The target is a Gfo/Idh/MocA-like oxidoreductase N-terminal domain-containing protein from Bacteroidales. The site centres on a loop near the start of its chain, with neighbouring strand and loop residues.

Target sequence: MGYKSFCCLLLLLTGNVSLRAQGIDDISPMAIYNIGLVGCDSIGVNVLKTFISTGEARCVAVFDEKTTLAESAEREITSIQDKAPLLYNDYCKMLDRRDLDIVLIAVSKEEQDKFFLKACEYDKNIYIEISQCLSPEEIQPLVDATHRMSGVVQVGRSSLGVNNMIARIKDFLSFLSGLKDKTSYPIESAVCLE

Starting binder, a nanobody (VHH): QLQLVESGGGLVQAGGSMRLSCAASGTIIDYVMGWHRQAPGKQRELVAKILDDYTVYDDSVKGRFTISRDNTKNTVYLQMNSLKVEDTAVYYCAAQSRRFHGEEYWGQGTQVTVSS

Numbering is sequential along each chain, and all mutations are in the binder. Structures and outcomes alike are computed, and none has been checked by experiment.

At the outset, the binder's three CDR loops and framework His36 gather around the target's Met30 to Ile32 stretch, flanked by salt bridges to target Arg58 and Asp101. Each candidate is made from and compared with the incumbent, the best design so far.

## Candidate 1

What does Arg98Lys do in CDR3?

Prediction: It gives a far poorer predicted binder. Arg98 forms a salt bridge with target Asp101, while the lysine variant cannot be placed reliably. Lysine keeps the charge, so arginine's reach or broader hydrogen-bonding group may matter.

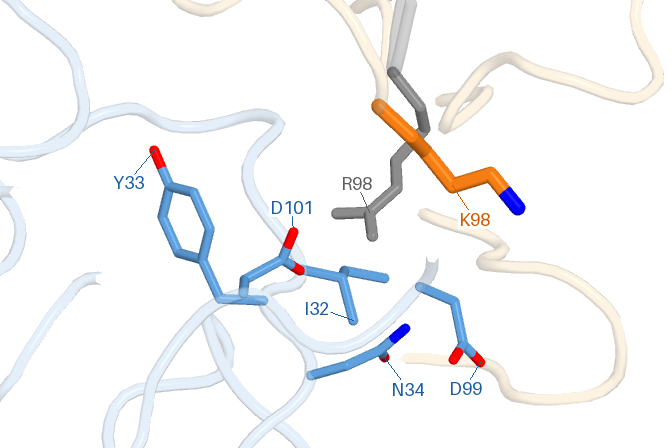
Arg98Lys on the incumbent's pose, with the old side chain gray, the new one orange and target residues, including Asp99 and Asp101, blue. These views use one predicted model apiece and draw its polar contacts as dashes; the text goes by what most predictions agree on, which may be fewer bonds.

## Candidate 2

How does Val32Trp fare in CDR1?

Prediction: Predicted affinity is much lower. Val32 rests against target Met30 and Ile32; with tryptophan, the binding arrangement is uncertain. The large ring probably overfills this hydrophobic spot.

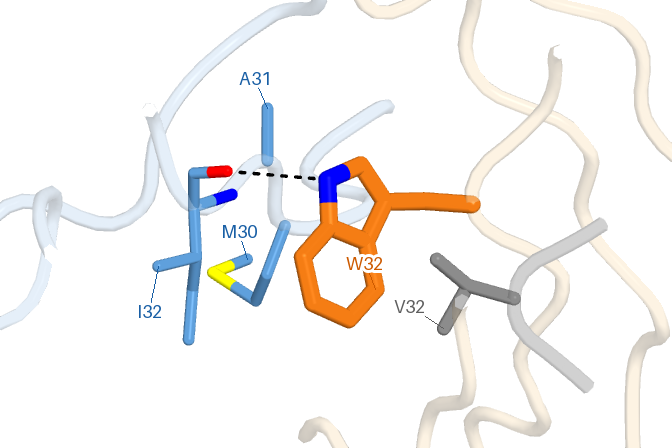
Val32Trp beside target Met30, Ala31 and Ile32.

## Candidate 3

What follows from Gln96Phe in CDR3?

Prediction: It is predicted to weaken binding sharply. Gln96 lies against target Met30 and hydrogen-bonds to the backbone of target Ala31. The variant yields no dependable complex. Phenylalanine cannot make that bond, and its rigid ring may fit poorly.

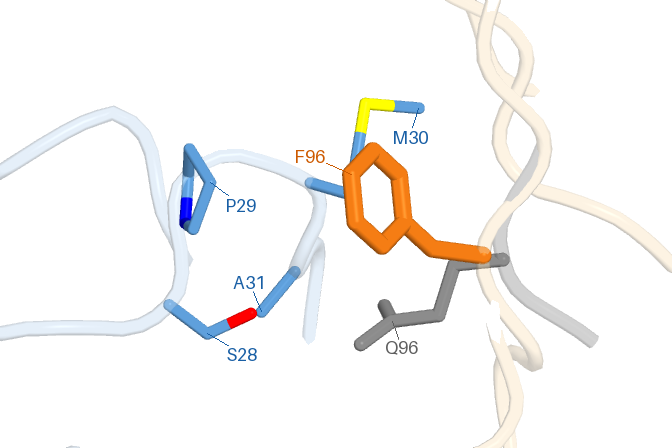
Gln96Phe on the incumbent's pose, near target Pro29, Met30 and Ala31.

## Candidate 4

Does Asp53Glu in CDR2 make a difference?

Prediction: This candidate is a poorer predicted binder. Asp53 only grazes target Asp82 and Lys83, and the longer glutamate leaves the binder's placement in doubt. Such faint contacts do not explain the loss.

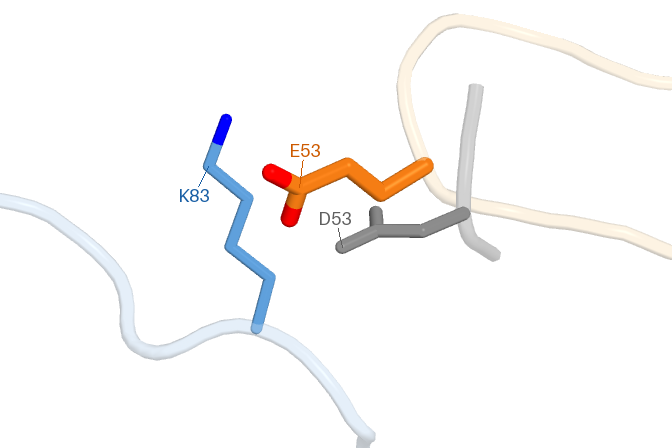
Asp53Glu near target Lys83.

## Candidate 5

What happens with Ile50Met in CDR2 and Ala95Val in CDR3?

Prediction: Predicted affinity is about the same, and the incumbent stays. Before and after, position 50 just brushes target Ile32, as position 95 does target Met30. Both side chains remain nonpolar and marginal to the interface.

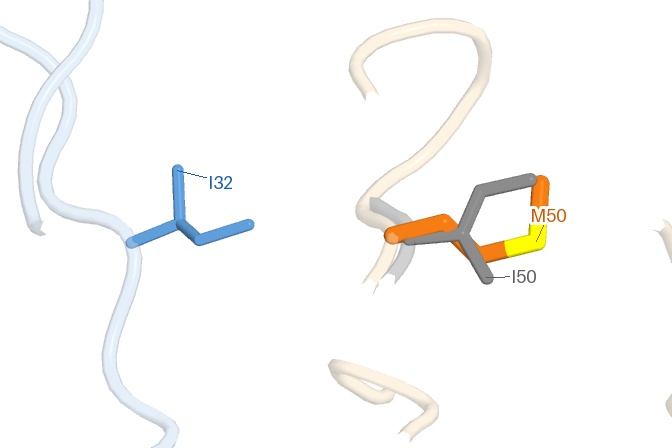
Ile50Met near target Ile32, with the old binder laid onto the new pose.

## Candidate 6

How do Ile50Phe and Tyr54Trp fare together in CDR2?

Prediction: The pair is predicted to weaken binding greatly. Ile50 hardly meets the target, whereas Tyr54 lies against target Ile32 and Arg58. The variant has no trustworthy placement. Added bulk may crowd the loop, but neither mutation can be blamed alone.

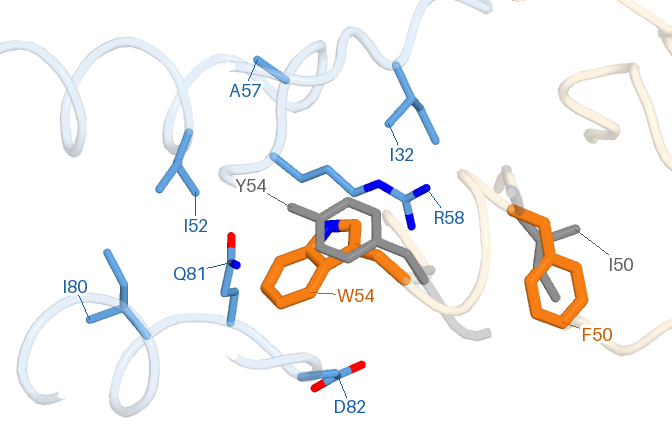
Ile50Phe and Tyr54Trp on the incumbent's pose, near target Ile32, Ile52, Arg58 and Gln81.

## Candidate 7

What does Tyr54Val do?

Prediction: The result is a much poorer predicted binder. Tyrosine's packing against target Ile32 and Arg58 gives way to an uncertain complex. Valine is hydrophobic but probably too short to cover the same surface.

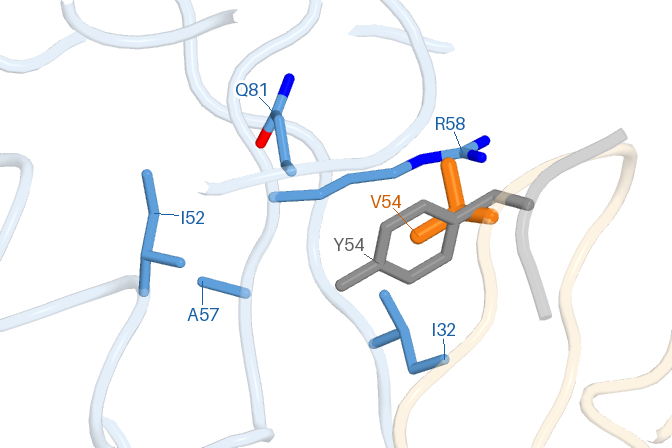
Tyr54Val near target Ile32, Ala57 and Arg58.

## Candidate 8

And Tyr54Glu?

Prediction: Predicted affinity is far lower. Glutamate could in principle pair with target Arg58, but it offers target Ile32 little nonpolar surface, and no reliable arrangement emerges. Together, the position 54 variants suggest a preference for a ring of tyrosine's size.

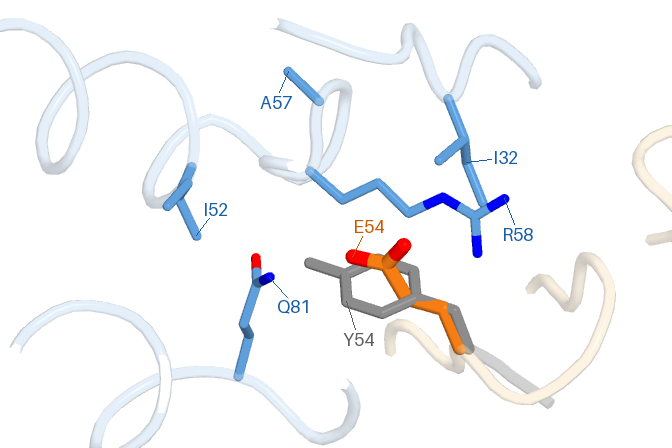
Tyr54Glu on the incumbent's pose, near target Ile32, Ala57 and Arg58.

## Candidate 9

What comes of Thr55Ala in CDR2?

Prediction: It is predicted to strengthen binding, and this candidate becomes the incumbent. Thr55 skims target Asp82, while alanine makes no persistent target contact. Nearby, binder Asp53 gains a salt bridge with target Lys83, so the smaller side chain may help indirectly by letting the loop settle.

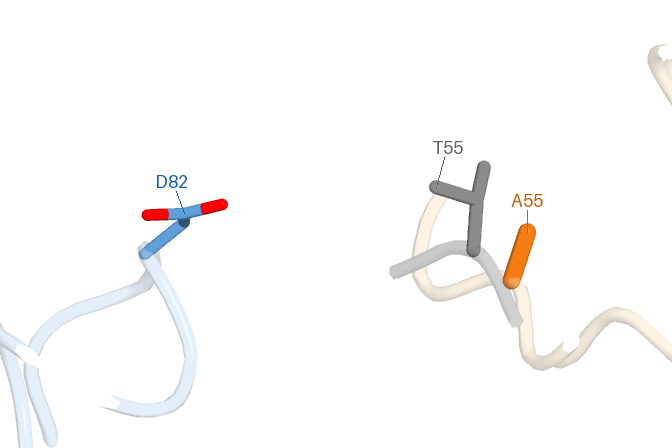
Thr55Ala near target Asp82.

## Candidate 10

How do Gln96Leu and His101Pro fare in CDR3?

Prediction: They make a better predicted binder, and both are carried forward. Leu96 gives up glutamine's hydrogen bond to the target Ala31 backbone but still nestles against target Met30 and Ala31, plausible partners for a nonpolar side chain. His101 lightly touches target Leu176, Ser177 and Gly178; proline has no consistent contact. The pose also shifts, and the credit cannot be divided between the mutations.

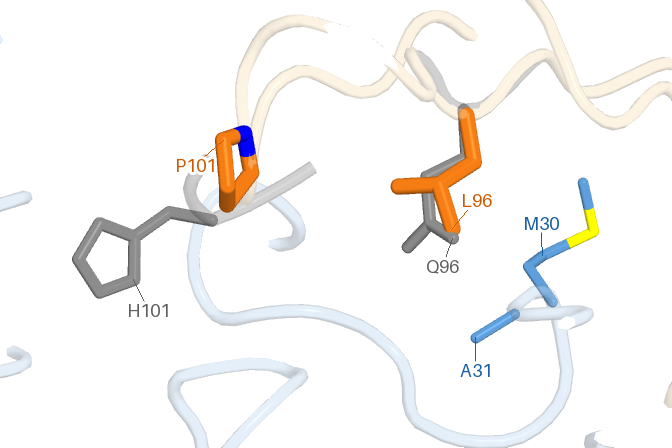
Gln96Leu and His101Pro, with target Met30 and Ala31 and the old binder laid onto the new pose.

## Candidate 11

What is the effect of Gly34Val in CDR1 with Asp52Gln in CDR2?

Prediction: Together they are predicted to weaken binding severely. Gly34 scarcely reaches target Met30, and Asp52 forms a salt bridge with target Arg58; the variant cannot be positioned with confidence. Glutamine removes the charge and valine adds bulk where there is no side chain, so either could be responsible.

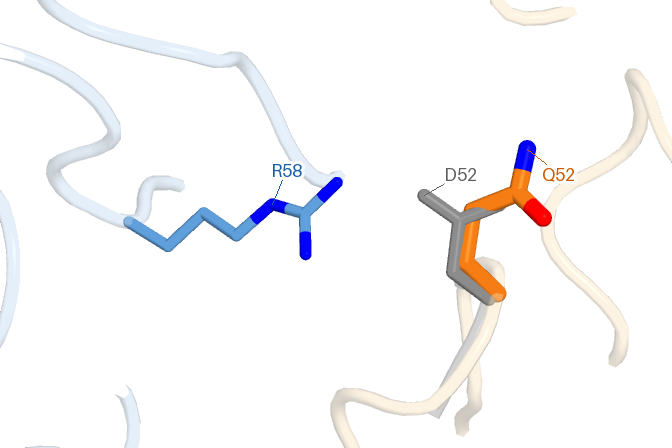
Asp52Gln on the incumbent's pose, beside target Arg58.

## Candidate 12

What does Leu96Pro do in CDR3?

Prediction: Predicted affinity is lower. Proline keeps leucine's contact with target Met30 but loses target Ala31. The binder shifts: Arg98 loses its salt bridge to target Asp101, and Lys49 its packing against target Met30.

New contacts do not compensate, although binder Val32 meets target Ala31, binder Glu104 meets target Met30, and binder Gly102 forms a backbone hydrogen bond with target Ser177. Proline's constrained backbone may reshape CDR3.

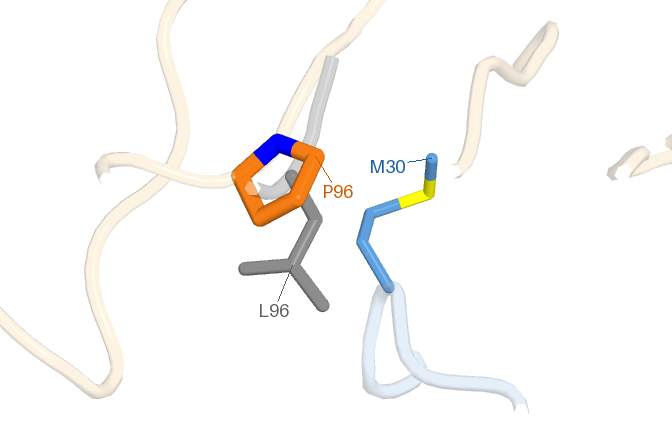
Leu96Pro beside target Met30, with the old binder laid onto the new pose.

## Candidate 13

What happens with Pro101Arg and Glu104Ile in CDR3?

Prediction: Predicted affinity is higher, making this the new incumbent. Where proline has no lasting contact, Arg101 lies along target Phe175 and Gly178. It also hydrogen-bonds to the target Lys180 backbone and, through its own backbone, to that of target Leu176. Glu104 only skirts target Arg20, Gly23 and Ile24, whereas nonpolar Ile104 sits against target Met30.

The binder repositions, and its Phe100 gains packing against target Phe175 and Leu176. This wider coverage probably explains the gain, though neither mutation is tested alone.

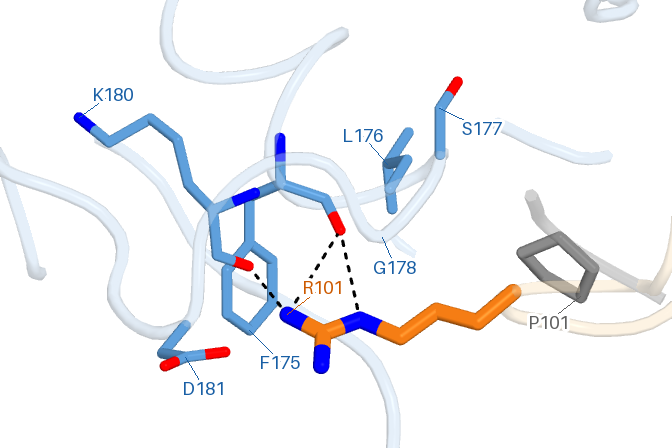
Pro101Arg near target Phe175, Leu176, Gly178 and Lys180.

## Candidate 14

How does Val56Ala fare in CDR2?

Prediction: It makes a far poorer predicted binder. In the incumbent, Val56 has only glancing contact with target Ile32 and Gly55. Alanine keeps neither, and binder Ile104 loses its packing against target Met30. Valine may help hold the binder's orientation, since its own contacts hardly explain so large a drop.

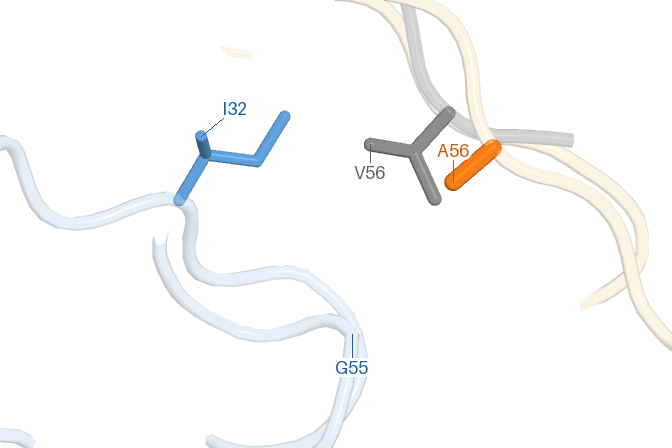
Val56Ala near target Ile32 and Gly55.

## Candidate 15

What follows from Met33Leu in CDR1 with Lys49Ala in CDR2?

Prediction: Predicted affinity is much lower. Met33 is barely in reach of target Met30. Lys49, however, hydrogen-bonds to the backbone of target Pro29, Ala31 and Gly55 while resting against target Met30 and Ile32. The variant's placement is unresolved. Losing lysine's reach and amino group is the likelier cause, but the pairing leaves that unproven.

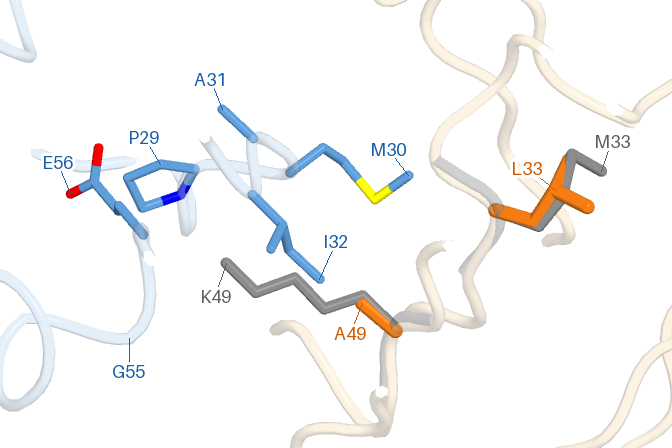
Lys49Ala and Met33Leu on the incumbent's pose, near target Pro29, Met30, Ala31, Ile32 and Gly55.

## The resulting design

Candidate 13 is the best overall and a far better predicted binder than the start. Relative to that starting sequence, it carries Thr55Ala, Gln96Leu, His101Arg and Glu104Ile, and its interface is modelled with confidence.

Final sequence: QLQLVESGGGLVQAGGSMRLSCAASGTIIDYVMGWHRQAPGKQRELVAKILDDYAVYDDSVKGRFTISRDNTKNTVYLQMNSLKVEDTAVYYCAALSRRFRGEIYWGQGTQVTVSS

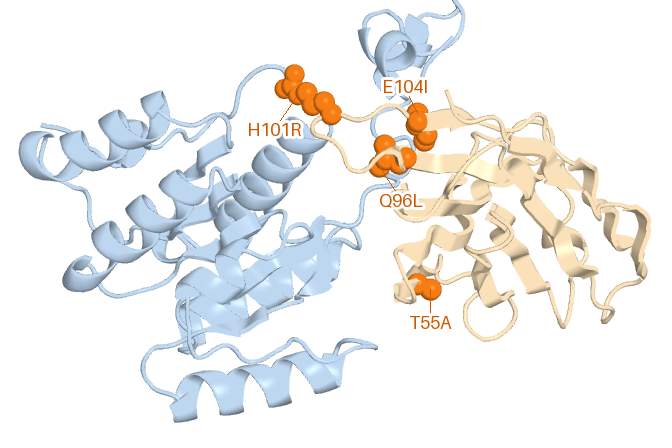
The final complex, with the target pale blue, the binder pale orange and side chains that differ from the start as orange spheres.

## What this target wants

The predictions favor close packing around target Met30 and Ile32, supplied by binder Val32, His36, Leu51, Ala94, Leu96 and Ile104. They also favor binder Lys49 bonding to the target backbone, Tyr54 covering target Ile32 and Arg58, and valine retained at position 56.

Around this core, they favor complementary charges: binder Asp52 with target Arg58, binder Asp53 with target Lys83, and binder Arg98 with target Asp101. A small alanine suits position 55, while binder Phe100 and Arg101 extend the interface onto the target helix at Phe175 and Leu176.

The predictions disfavor large rings at binder positions 32 and 96, proline at 96, valine or glutamate at 54, and even the charge-preserving Arg98Lys and Asp53Glu. Removing the charged side chains at 49 or 52 also looks costly, though that evidence comes only from paired mutations.